Interviewer: The starting design is a 92-residue minibinder: LRRALRRLARAFRRRARRLGRRGRRALLRLLMRSMFPIFERFLDRSAARRSSERGGSERDEERRRRRRRRLYRFARRIYRKERRRLFREGSA

Its target is a CheY-like chemotaxis protein from Pseudomonadota: MTDQNTIGCAMIVDDEPFDQMMYERILKRSGLVDQVIGFQYAAEALDYLARPDRSKVDVIFLDINMPRMNGFEFLEAANRDLGPAFVKVCVVMLTTSIAPEDRARAASYDAVRDFISKPLGKDDVVHVANLLAEVQ

Backbone model:
Amino acid sequence: MTDQNTIGCAMIVDDEPFDQMMYERILKRSGLVDQVIGFQYAAEALDYLARPDRSKVDVIFLDINMPRMNGFEFLEAANRDLGPAFVKVCVVMLTTSIAPEDRARAASYDAVRDFISKPLGKDDVVHVANLLAEVQ
Amino acid sequence: LRRALRRLARAFRRRARRLGRRGRRALLRLLMRSMFPIFERFLDRSAARRSSERGGSERDEERRRRRRRRLYRFARRIYRKERRRLFREGSA
């Protein structure tokens, strides 16, 4: 018997302001997410994750196509620079890409637990909350 | 959905002509906030029409996801188009 699963803190890494605003709204209105933080640049998200005094991040919704540092470059840098602390974070790819090679490449990273085509929907938030409960 | 979003964009453009750069930026945020309830109604409608568990297939689910992606891309395109109009060389 399961209580309603929730997400403590969700991070959105996505360069598009429309998507940032839309996903923050969807996550907050779900009633399943306590905190949402967003970064339009992947390097800034990495800097935040590297802070020793940062809030715990339970899930990262990560876009692939971003300028300067794309989603795959973010995953490689995070693994390299954050190591074991990053492996515990659940990453969900949230992207417009439907390319099979992108899905396959994302799956090669241990931190990546799911791949969702945009747009994020209500059912997706419930799914991710359940996914987090299963890995804990 | 398309007609409602286009009507909203037209009203937005009329109001923007009287604003400076700071006002236009604020108006753009308002456009986004106004579009989301409209878009969400169509997302909820699509979800409410999902097939029953007994009849649902992967094909039916894929069609619903594809429709949602098309609606999402349309709304995003309107946002980007109006943003370009507002900030193109002094918002001509």

How do they sit together?

Designer: Binder helices 2 and 3 cover the target's helical F18, M21 and M22 and reach its loop at P119, with salt bridges to its E16 and R25. All structures here, and all verdicts on whether binding rises, falls or holds, are computed rather than measured.

Interviewer: The first step changes binder helix 3: A to S at position 75 and Y to R at 79. A75 grazes target F18, and Y79 rests against it.

Designer: The pair is expected to hurt, and no reliable pose emerges. Losing an aromatic partner for F18 may matter, but the substitutions aren't separated here.

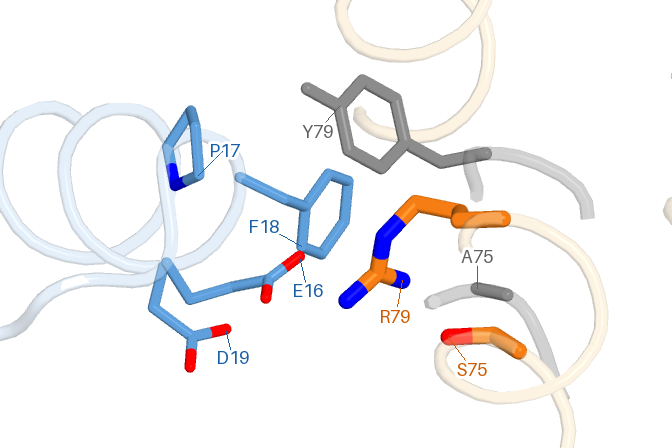
Positions 75 and 79 near target E16 to D19, with old side chains gray, new ones orange and target residues blue. In every panel, a dashed line is a polar contact in that particular model; the text counts only contacts that most of the models share.

Interviewer: Next come M to Q at position 35, E to L at 40 and Y to H at 72. M35 has no steady partner, E40 pairs with target R25, and Y72 lies among target F18, M22, K118 and P119, hydrogen-bonding to D19.

Designer: The calculation strongly disfavors this and cannot place the binder confidently. Removing both a salt bridge and a well-surrounded tyrosine plausibly costs too much.

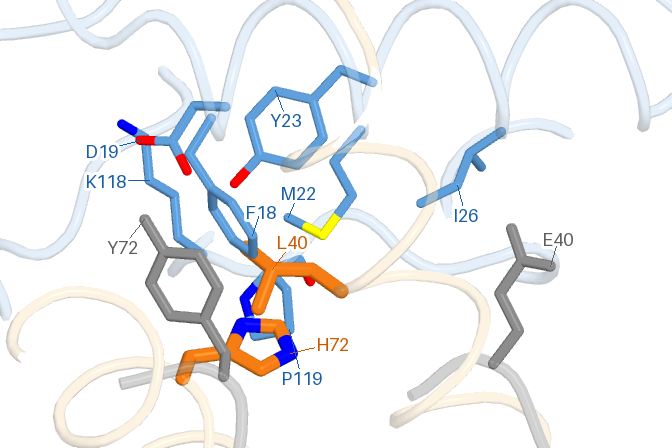
Substitutions at 40 and 72, laid onto the earlier pose, near target F18, D19, M22 and P119.

Interviewer: What about E to Q at position 40, R to K at 68 and R to E at 80? The originals meet target R25, P119 and E16, respectively.

Designer: Binding is less likely, by the model. Both salt bridges go, K68 only brushes P119, and E80 puts negative charge beside target E16, probably repelling it.

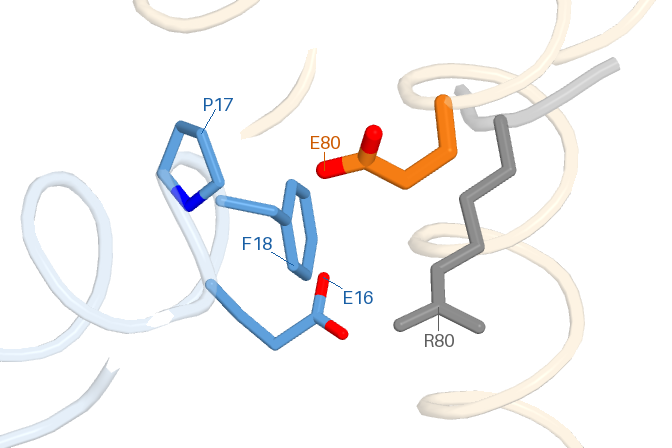
R to E at position 80, beside target E16, P17 and F18.

Interviewer: And A to S at position 75 alone, at the edge of target F18?

Designer: The calculation is indifferent. Serine, also small, grazes F18 just as lightly. The working design remains the original.

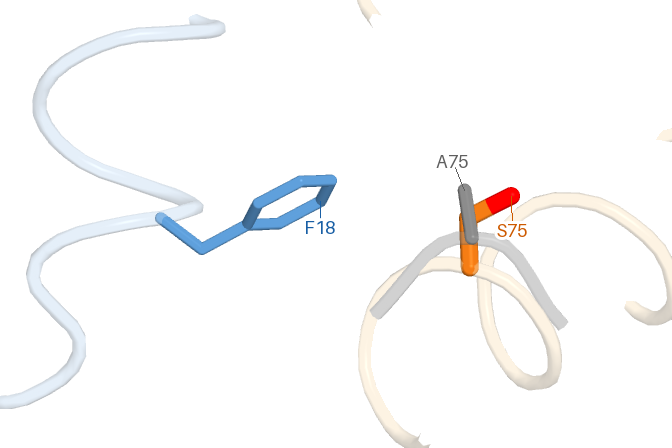
A to S at position 75, beside target F18.

Interviewer: Now D to W at position 44, which has no steady partner, and R to H at 50, which skims target D123.

Designer: Predicted binding stays about level. W44 leans on target K122 and H50 loses touch, so an added peripheral contact needn't bring a gain.

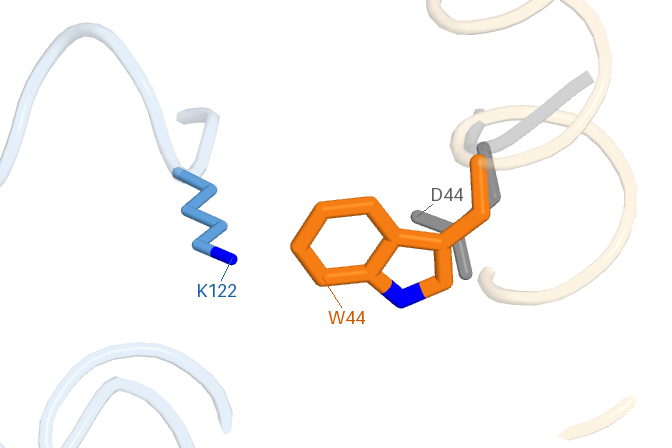
D to W at position 44, beside target K122.

Interviewer: Take M to A at position 32, which lies against target F18 and M21, with A to S at 75 again.

Designer: This is expected to help, and becomes the working design. A32 keeps both partners, while S75 settles against F18. Since serine alone was neutral, the alanine or the combination seems responsible, perhaps by allowing a closer fit.

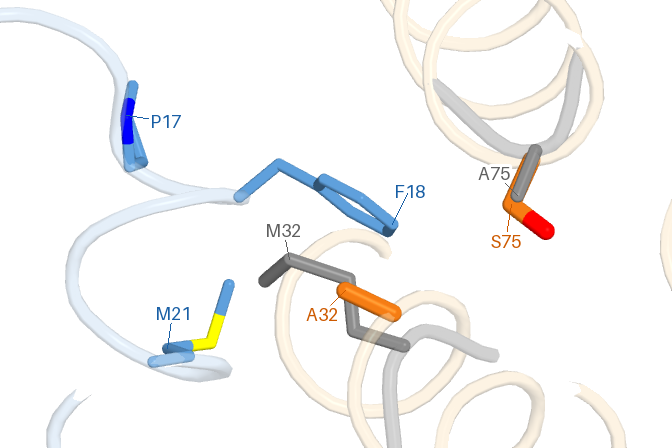
Substitutions at 32 and 75, near target P17, F18 and M21.

Interviewer: Then R to K at position 29 and R to I at 83? The first arginine rests on target M21; the second grazes target P17.

Designer: The model finds binding much less likely, with no dependable pose. Those modest contacts don't explain so large a drop.

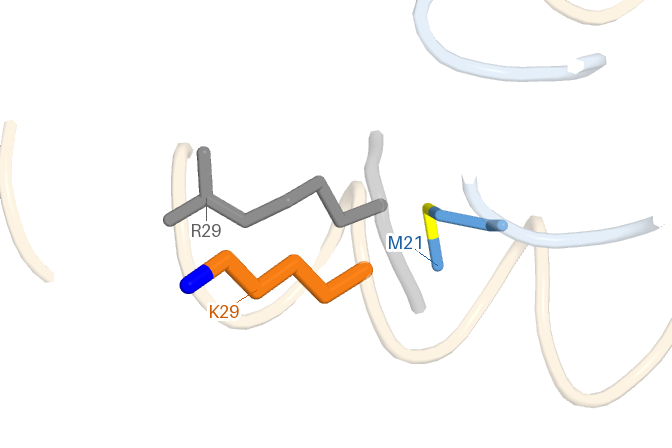
R to K at position 29, beside target M21.

Interviewer: In helix 2, we have R to N at position 33, F to Y at 36 and E to Q at 40. R33 skims target M21, F36 covers target M22 and R25, and E40 now pairs with target R25 and R29.

Designer: The set is disfavored by the calculation. N33 hydrogen-bonds to R25 and Y36 extends to target I26 and R29, but neutral Q40 forms no salt bridges. That loss may outweigh the additions.

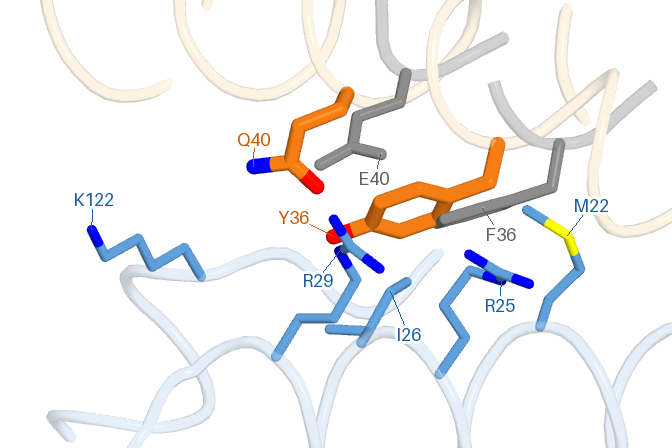
Substitutions at 36 and 40, near target M22, R25, I26, R29 and K122.

Interviewer: Consider R to H at position 33, R to Y at 68 and R to Y at 80. These arginines graze target M21, rest on P119 and pair with E16, respectively.

Designer: The calculation favors them, and all are carried forward. The pose shifts, and H33 sits against M21. Y68 lines target P119 to G121, hydrogen-bonding to L120's backbone. Y80 covers target P17 and F18, hydrogen-bonding to E16 and F18's backbone. Tyrosine's mix of ring and hydroxyl may suit both sites, though no substitution is isolated.

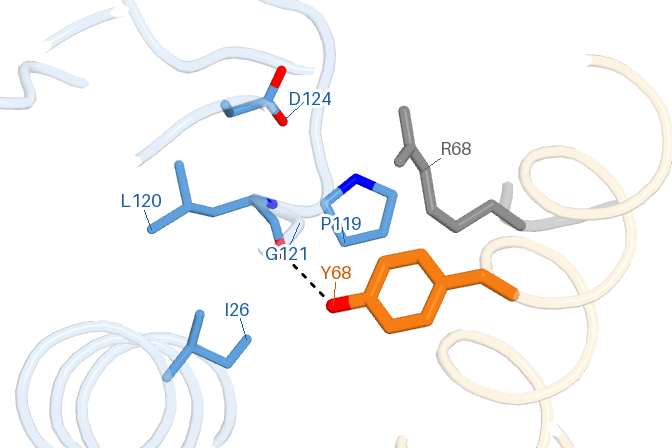
R to Y at position 68, beside target P119, L120 and G121.

Interviewer: What of Y to L at position 72? The tyrosine now touches target F18, M22, Y23 and P119, still hydrogen-bonding to D19.

Designer: It is expected to hurt badly, and the pose becomes uncertain. Leucine is hydrophobic but lacks the ring and hydroxyl that seem to fit here.

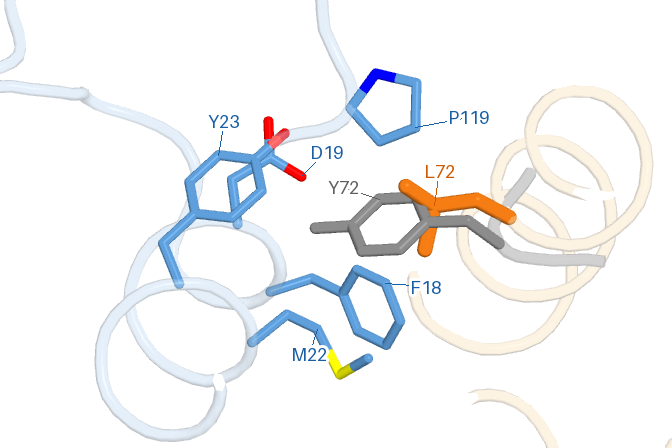
Y to L at position 72, among target F18, D19, M22, Y23 and P119.

Interviewer: Suppose Y to W at position 72 comes with R to G at 18 and R to Q at 65. Binder R18 has no steady partner, and R65 pairs with target D123.

Designer: Binding becomes far less likely, by the model. W72 keeps tyrosine's neighbors but not its hydrogen bond, and Q65 loses the salt bridge. G18 makes no lasting contact and might loosen helix 1.

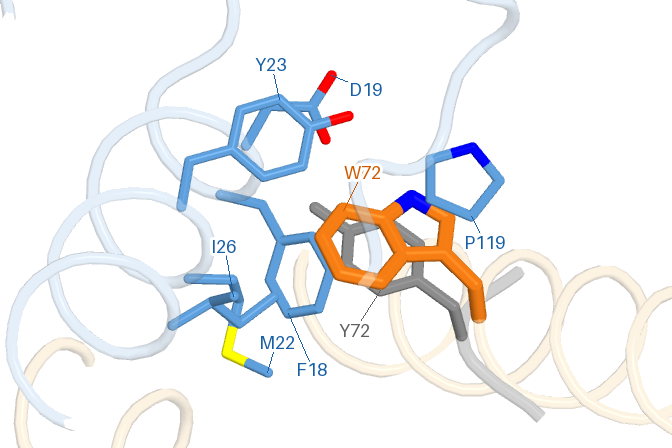
Y to W at position 72, among target F18, D19, M22 and P119.

Interviewer: And Y to W at position 72 by itself, in that same pocket?

Designer: That too is heavily disfavored by the calculation. The hydrogen bond to target D19 disappears, as does binder R65's salt bridge. The larger ring may fit awkwardly.

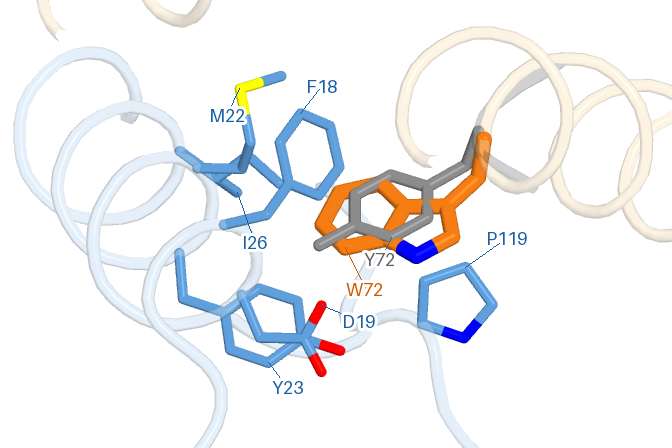
Y to W at position 72 alone, near target D19, Y23 and I26.

Interviewer: How about Y to R at position 79 alone? Y79 now lies against target F18 and M21.

Designer: Expect it to hurt severely: the model finds no convincing pose. A charged, flexible side chain probably covers this hydrophobic patch poorly, which fits the first step too.

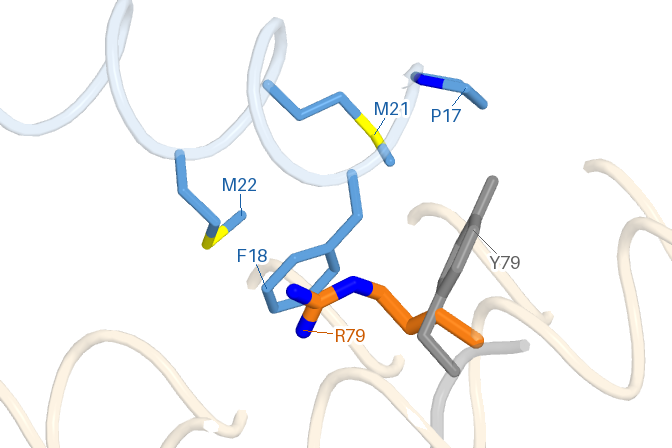
Y to R at position 79, laid onto the earlier pose, near target F18 and M21.

Interviewer: Then there's L to A at position 1, a loop residue with no steady target contact.

Designer: By the model, binding is more likely, so A1 joins the working design. It has no partner either. Elsewhere, binder H33, F36 and F39 gain contacts with target R25, R29 and M22, respectively, but why is unclear.

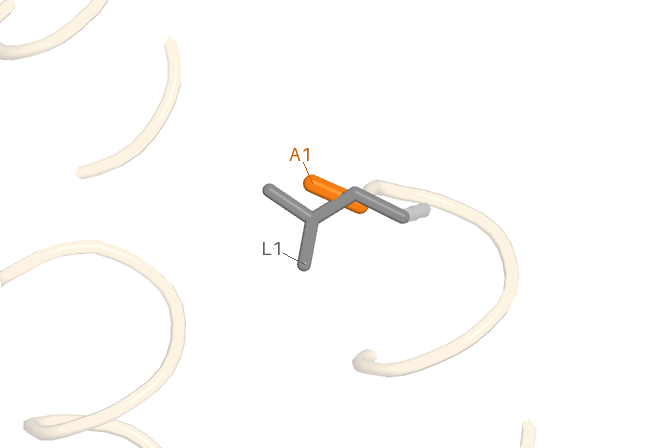
L to A at position 1, with no target residue close enough to draw.

Interviewer: Now Y to W at position 72, Y to Q at 80 and R to A at 83. Y72 fills its pocket, Y80 meets target E16, P17 and F18, and R83 skims P17.

Designer: The combination is expected to hurt. Q80 keeps the bond to E16 but leaves P17 and F18, and A83 loses touch. W72 does hydrogen-bond to target D19 here, so that bond alone may not explain the preference for tyrosine.

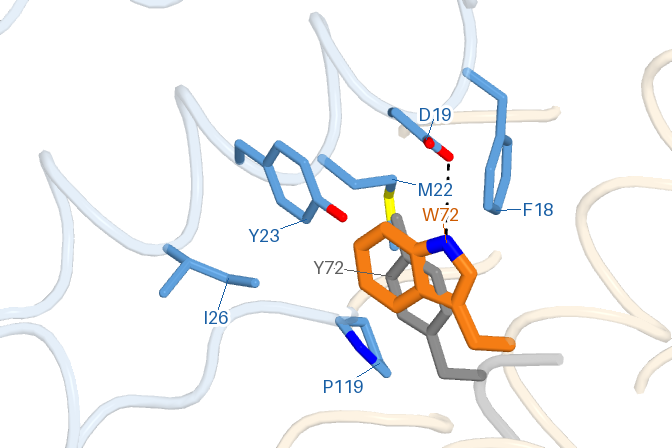
Y to W at position 72, near target D19, M22, Y23 and I26.

Interviewer: What about Y to Q at position 72, R to I at 76 and Y to V at 80? The tyrosines sit as before, while R76 pairs with target E16 and D19 and touches F18.

Designer: The calculation disfavors this sharply and yields no trustworthy pose. Both rings and a positive charge vanish, likely leaving F18 and its acidic neighbors poorly matched.

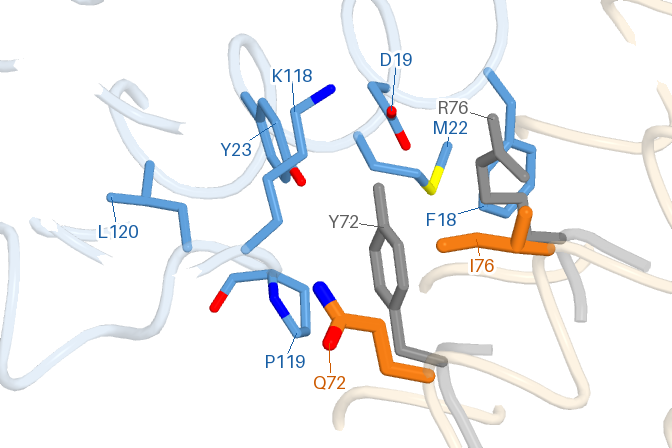
Substitutions at 72 and 76, laid onto the earlier pose, near target F18, D19 and P119.

Interviewer: Which design comes out best?

Designer: The one carrying A1, A32, H33, Y68, S75 and Y80: ARRALRRLARAFRRRARRLGRRGRRALLRLLAHSMFPIFERFLDRSAARRSSERGGSERDEERRRRRYRRLYRFSRRIYYKERRRLFREGSA

Its modelled interface is confident, and it is predicted to be far more likely to bind than the original.

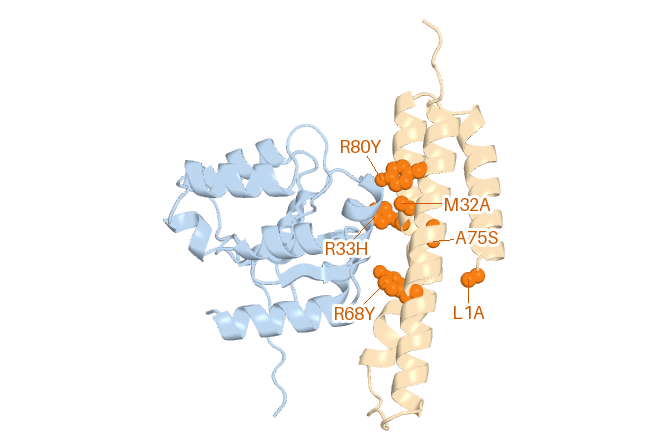
The final complex, with target pale blue, binder pale orange and changed side chains as orange spheres.

Interviewer: So what does this target want?

Designer: The predictions favor aromatic cover for its F18, M21 and M22, supplied by binder F36, F39, Y72 and Y79, with a small residue at 32. The clearest preferences are tyrosine at 72, reaching target D19, and at 79. With less certainty, since they changed in groups, they favor H33 and tyrosines at 68 and 80 that bond to the target's backbone. Around that core, keep opposite charges paired: binder R76 with target E16 and D19, binder R65 with target D123, and binder E40 with target R29. Avoid leucine or tryptophan at 72, arginine at 79 and, probably, negative charge beside target E16.